User: What surface of HNHc does this 80-residue minibinder cover?

The target sequence is MRPRKGLRARTPLKRYTPLKKQGKKGAKYERELNRVRKQVRERDEDRCILCYQPYQEIHHIVPRSAGGTNDLDNLCCLCWECHHTRAHGSNAKEIQKVLQQLIRQKK

The starting binder is SEKEEIRRFALKIMLKLAKRIKARAEAEGGLSLAEEREIAKKVLLEARERYRREFGIEIPKEVLEKFLDELFGPPSPASQ

Predicted starting complex, target first:
Amino acid sequence: MRPRKGLRARTPLKRYTPLKKQGKKGAKYERELNRVRKQVRERDEDRCILCYQPYQEIHHIVPRSAGGTNDLDNLCCLCWECHHTRAHGSNAKEIQKVLQQLIRQKK
Amino acid sequence: SEKEEIRRFALKIMLKLAKRIKARAEAEGGLSLAEEREIAKKVLLEARERYRREFGIEIPKEVLEKFLDELFGPPSPASQ
Repeated sequence: MRPRKGLRARTPLKRYTPLKKQGKKGAKYERELNRVRKQVRERDEDRCILCYQPYQEIHHIVPRSAGGTNDLDNLCCLCWECHHTRAHGSNAKEIQKVLQQLIRQKK
Repeated sequence: SEKEEIRRFALKIMLKLAKRIKARAEAEGGLSLAEEREIAKKVLLEARERYRREFGIEIPKEVLEKFLDELFGPPSPASQ
């Protein structure tokens, strides 16, 4: 096992430090988020807002990495199937747009 | 229009939901394809009614029947 020293420079180190948000995830933060999650579950009746099957997660419509908040109007219930289509990347912007439109109309 | 965009996306979601129901039925067994079609139809019609009631978005029944026909075959005369 011989690491290729120096010769790996053709792939620049893209390890840009992630946004520095880890230091603010204290117990108070988690309690406040869990309170809002309960409100989201009540609003969405424990159902995926897209397909109305039982939910599996509470989803940030605008991701936190993109400045999304933990507010009720940025959270919704989704089933894994509807959420998982984001994992391919091709649907993420479409899903975000549709969810923002639906939440705006629901309230 | 914004409603047309949401409707088109909702149809994609409903098609995926119907495919998920079919895949589960094939894996589990115990029901005929016609029986699974009726379960899928009820699920899709419920979602359609919720979109109409909650968001004012009308999803044509004919499109949902076409999804069901493509995935499960046409309805059985005895189940009509």

Advisor: Two binder helices cover a target loop containing I49, L50, C51 and Y52, the face of a target helix bearing I95, V98 and L102, and a smaller helical patch at E81 and C82. Charged target residues, including E45, K97, R104 and K106, border this largely nonpolar surface. All structures and binding outcomes here are computed predictions, not measurements.

Each candidate is compared with the parent sequence, the best design so far. Mutations always refer to the binder.

User: What does I6W do?

Advisor: I6, in the first helix, rests against the target's Q101 and L102. The mutation is strongly disfavored by the calculation. No reliable bound arrangement emerges, so there are no new contacts to read, but the indole is plausibly too large for the space beside the target helix.

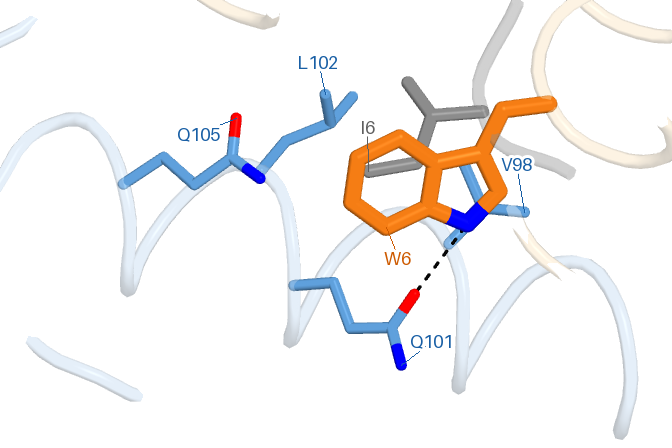
I6W is shown with the old side chain in gray, the new one in orange, and target residues V98, Q101, L102 and Q105 in blue. Throughout, dashed lines are the polar contacts of just the one model drawn; the discussion ignores those that don't recur across predictions.

User: What about E54N?

Advisor: E54, in the second helix, forms a salt bridge with the target's K106. Predicted affinity is much higher with asparagine, and this candidate becomes the parent sequence. N54 hydrogen bonds to the target's Y52, and its backbone bonds to that of the target's K107. Elsewhere, binder E5 gains a hydrogen bond to target Q101, and binder Y51 settles against target L50. A shorter, neutral side chain may let the helix sit more snugly, outweighing the lost charge pair.

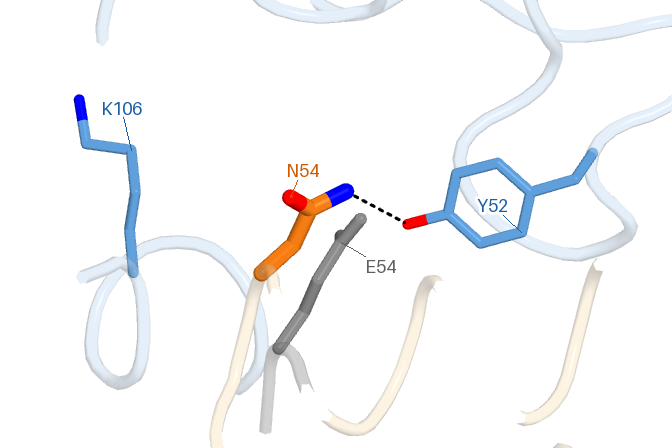
E54N is shown beside target residues Y52 and K106.

User: How does I13R fare?

Advisor: I13, in the first helix, touches the target's C51 and C82. This candidate is far less likely to bind, by the model, which cannot place it on the target with confidence. A long, charged side chain probably fits poorly against this compact cysteine patch.

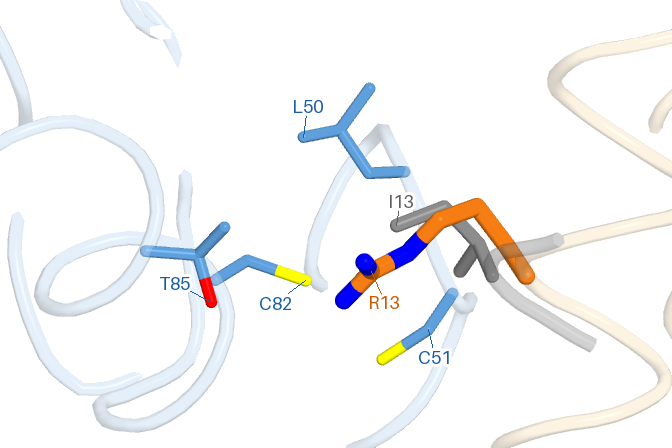
I13R is shown with target residues L50, C51, C82 and T85.

User: And Y51F?

Advisor: Y51, in the second helix, hydrogen bonds to the backbone of the target's L50 and lies against its L50, Y52 and L102. The predicted effect is strongly negative, with no dependable model of the complex. Phenylalanine keeps the ring and lacks only the hydroxyl, which suggests that the bond to the target backbone is an important anchor.

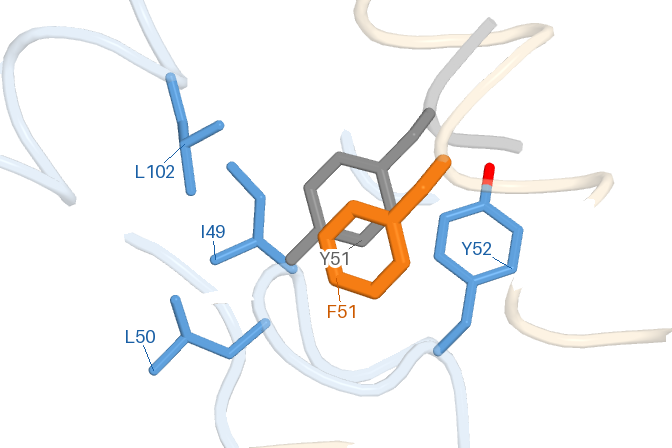
Y51F is shown among target residues I49, L50, Y52 and L102.

User: What happens with I6L and Y51I together?

Advisor: I6 contacts the target's Q101 and L102, while Y51 holds the target loop at L50 and Y52 and also reaches L102. The pair is predicted to impair binding severely, and the binder's placement becomes uncertain. Losing the tyrosine's ring and hydroxyl could be enough to explain this, so leucine at position 6 cannot be judged separately.

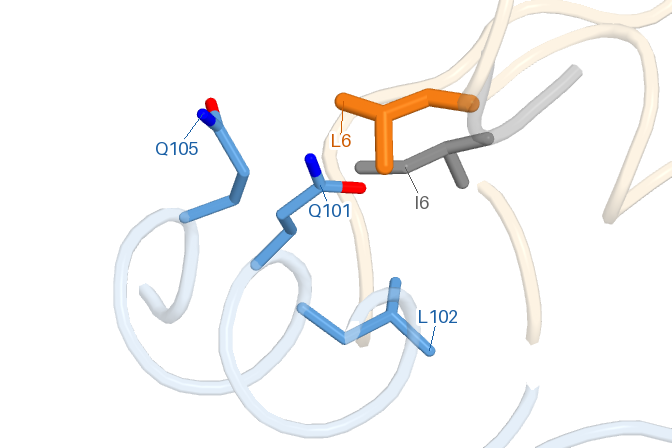
I6L is shown near target residues Q101, L102 and Q105, with the variant overlaid on the earlier design's pose.

User: How about Y51L with N54Q?

Advisor: Y51 bonds to the target's L50 backbone, and N54 to the target's Y52 and K107 backbone. Predicted affinity is far lower, and no trustworthy interface emerges. Leucine cannot supply the tyrosine's hydrogen bond, a loss shared with phenylalanine and isoleucine. Whether glutamine's extra length also matters is unresolved.

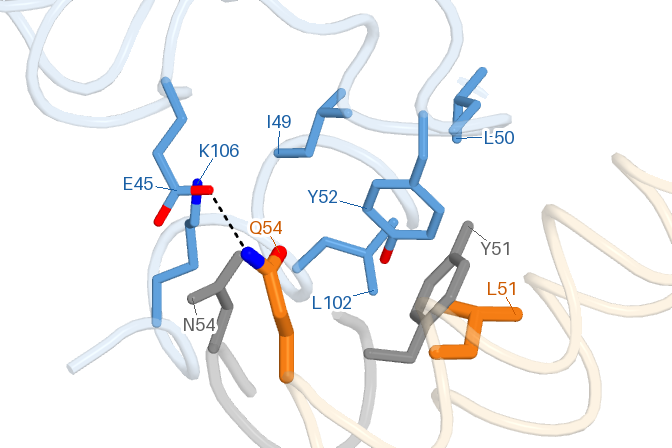
N54Q and Y51L are shown with target residues E45, I49, L50, Y52, L102 and K106.

User: What does R20E change?

Advisor: R20, in the first helix, lies against the target's E81. The charge reversal is disfavored by the calculation. E20 still touches that glutamate, bringing like charges together, and repulsion is the likely cost. Binder E5 also loses its hydrogen bond to target Q101, and binder I13 its contact with target C82.

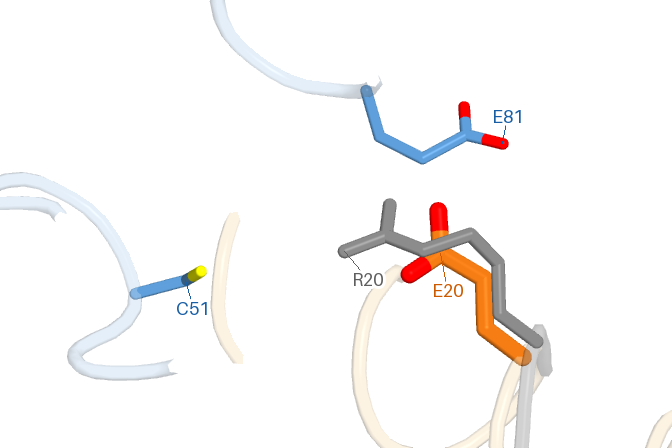
R20E is shown beside target residues C51 and E81.

User: What is predicted for R50L?

Advisor: R50, in the second helix, forms a salt bridge with target E45 and leans on target Y52, although it also sits near the positive charge of target R47. The model makes this candidate much less likely to bind. It yields no convincing complex to inspect, but leucine may remove a polar attachment to the loop without providing a substitute.

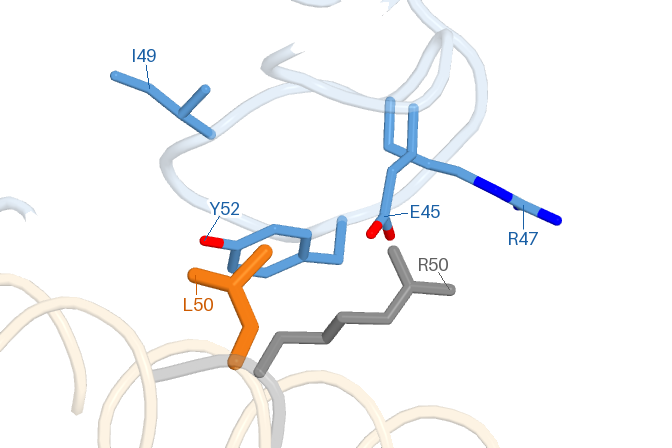
R50L is shown near target residues E45, R47, I49 and Y52, with the variant overlaid on the earlier design's pose.

User: And K16A combined with R50H?

Advisor: K16, in the first helix, only grazes the target's T85, while R50 engages the target's E45 and Y52, close to R47. The predicted effect is positive, and both mutations join E54N in the parent sequence.

A16 makes no lasting target contact. H50 hydrogen bonds to the backbone of target I49 and nestles against I49 and Y52. Its neighbors rearrange: binder R53 gains a hydrogen bond to target Y52, binder N54 switches its hydrogen bond from Y52 to target K106, and binder A47 and Y51 lose contact with Y52. Histidine may keep a polar hold that leucine cannot offer while easing repulsion from target R47, but neither mutation is tested alone, so the credit cannot be assigned.

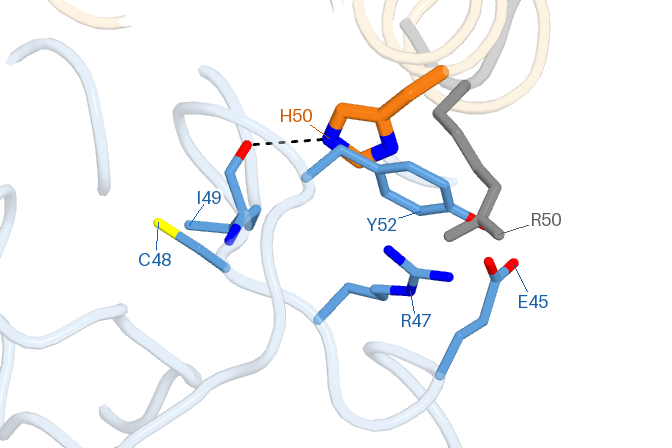
R50H is shown with target residues E45, R47, C48, I49 and Y52.

User: What do E5K and F55L do together?

Advisor: E5, in the first helix, forms a salt bridge with the target's K97. F55, in the second, fits against the target's I49, L102 and K106. The calculation heavily disfavors this candidate. K5 has no persistent partner, and L55 retains only L102. Binder E2 also loses its interactions with target Q101, R104 and Q105. A broken charge pair and reduced packing may loosen both helices, though this candidate does not separate the two effects.

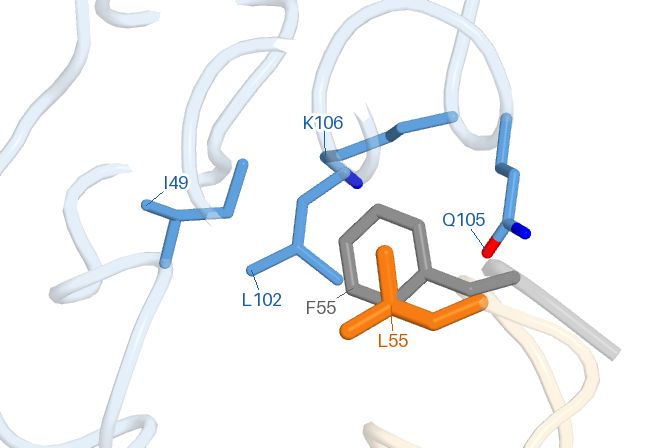
F55L is shown among target residues I49, L102, Q105 and K106.

User: How does I13T compare?

Advisor: I13 now touches the target's L50, C51 and C82. Predicted affinity is about the same, so the parent sequence keeps isoleucine. T13 retains C51 and both touches and hydrogen bonds to the target's R86, which binder F9 now contacts too. These gains may offset the lost nonpolar packing. Unlike arginine, threonine is small and branches close to the backbone, as isoleucine does.

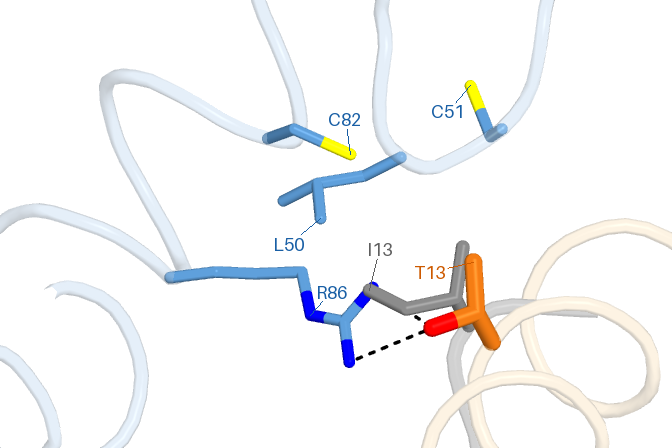
I13T is shown with target residues L50, C51, C82 and R86.

User: What about E2D plus F9L?

Advisor: Both sit in the first helix. E2 hydrogen bonds to the target's Q101 and Q105 and pairs with its R104, while F9 covers the target's L50, E94, I95 and V98. The predicted effect is roughly neutral, and neither mutation is kept. D2 merely rests on Q101, and L9 keeps I95 and V98. Binder K3 loses contact with target Q105, and binder I13 with target C82. The thinner contacts do not explain why the prediction holds steady.

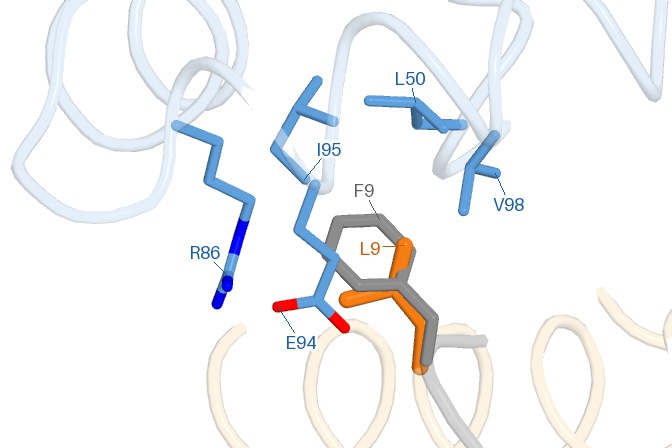
F9L is shown with target residues L50, R86, E94, I95 and V98.

User: What does F55L do alone?

Advisor: F55 spans the target's I49, L102 and K106. Leucine is predicted to impair binding. L55 keeps L102 and K106 but no longer reaches I49. Binder E2 and K3 lose their links to target Q105, and binder N54 its hydrogen bond to K106, although binder E46 gains contact with target Y52. The ring probably bridges the target's loop and helix better than leucine can. The larger drop with E5K included suggests that the charge reversal carries its own cost.

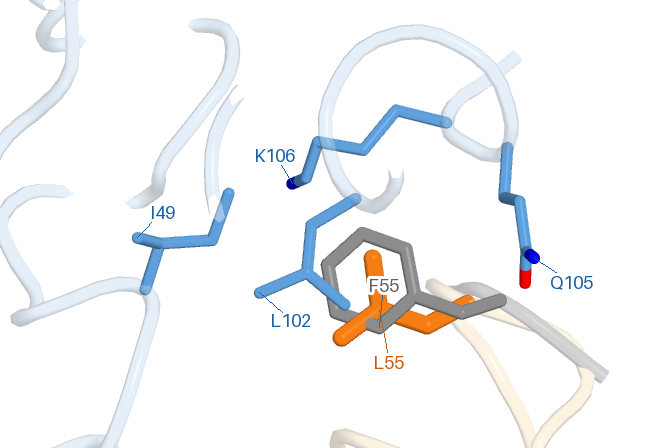
F55L is shown beside target residues I49, L102, Q105 and K106.

User: And F55M?

Advisor: This replaces the same ring lying against the target's I49, L102 and K106. Predicted affinity is lower. M55 touches the target's L102 and Q105, while binder K3 loses Q105 and binder N54 loses its hydrogen bond to K106. Methionine, like leucine, misses I49, suggesting that the ring's shape matters beyond its being nonpolar.

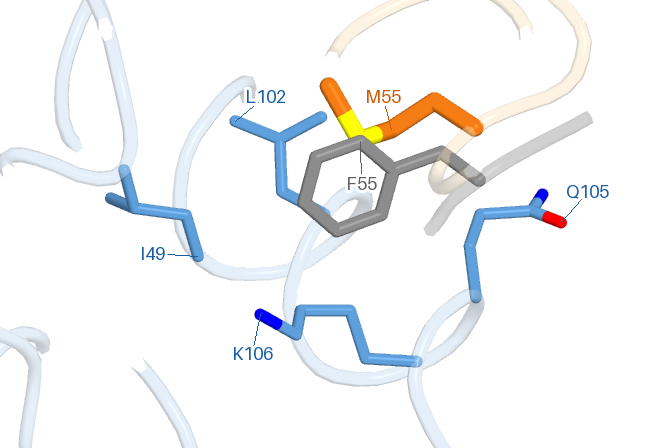
F55M is shown beside target residues I49, L102, Q105 and K106.

User: How does F9L fare by itself?

Advisor: F9 lies across the target's L50, E94, I95 and V98. The calculation has no clear preference, and phenylalanine stays. L9 contacts I95 and V98, and binder I13 again loses target C82. Covering those two nonpolar helix residues may be most of what this position needs to do.

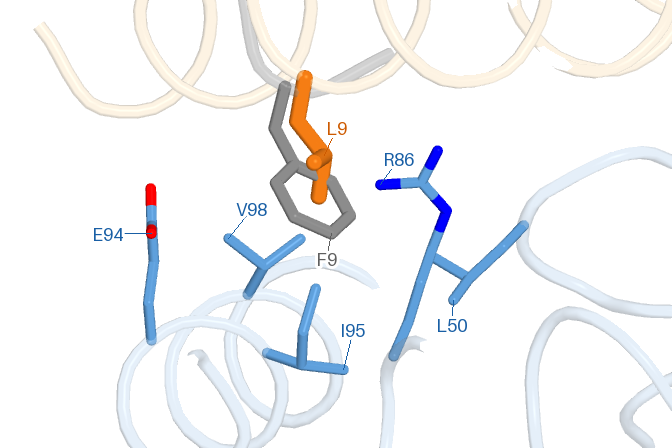
F9L is shown near target residues L50, R86, E94, I95 and V98.

User: What happens with E2S?

Advisor: E2 has hydrogen bonds to the target's Q101 and Q105 and a salt bridge to its R104. By the model, this candidate is about as likely to bind as the parent sequence, which is retained. S2 only brushes Q101 and Q105. Polar contacts near a chain end may add little because water competes for them, consistent with the tolerance of aspartate here.

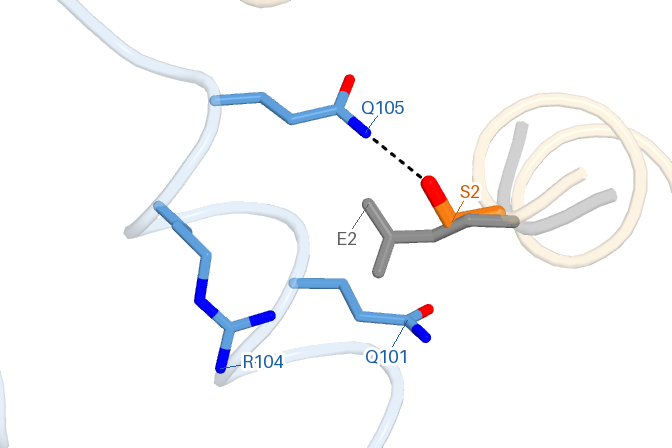
E2S is shown with target residues Q101, R104 and Q105.

User: Which design comes out best overall?

Advisor: The candidate carrying K16A, R50H and E54N does. Its predicted affinity is much higher than that of the starting binder, and its interface is modeled with confidence.

Its sequence is SEKEEIRRFALKIMLALAKRIKARAEAEGGLSLAEEREIAKKVLLEAREHYRRNFGIEIPKEVLEKFLDELFGPPSPASQ

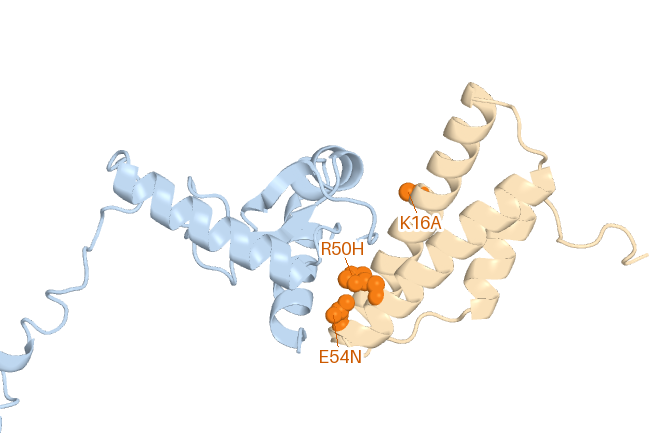
The whole final complex is shown with the target in pale blue, the binder in pale orange, and the side chains changed by K16A, R50H and E54N as orange spheres.

User: What does this target want from a binder?

Advisor: The predictions favor a second helix that hydrogen bonds to the target loop's backbone, with tyrosine at position 51 reaching L50 and histidine at 50 reaching I49, though the histidine is assessed only alongside K16A. They prefer asparagine to glutamate at 54, and phenylalanine at 55 to span the target's I49 and L102.

On the first helix, they favor compact side chains: isoleucine at 6, and isoleucine or threonine at 13. Position 9 accepts phenylalanine or leucine, and position 2 tolerates smaller polar residues. Complementary charges appear useful, with binder E5 facing target K97 and binder R20 facing target E81.

The predictions argue against tryptophan at 6, arginine at 13, leucine at 50, reversing the charge at 20 and probably at 5, and removing the hydroxyl at 51 or the ring at 55.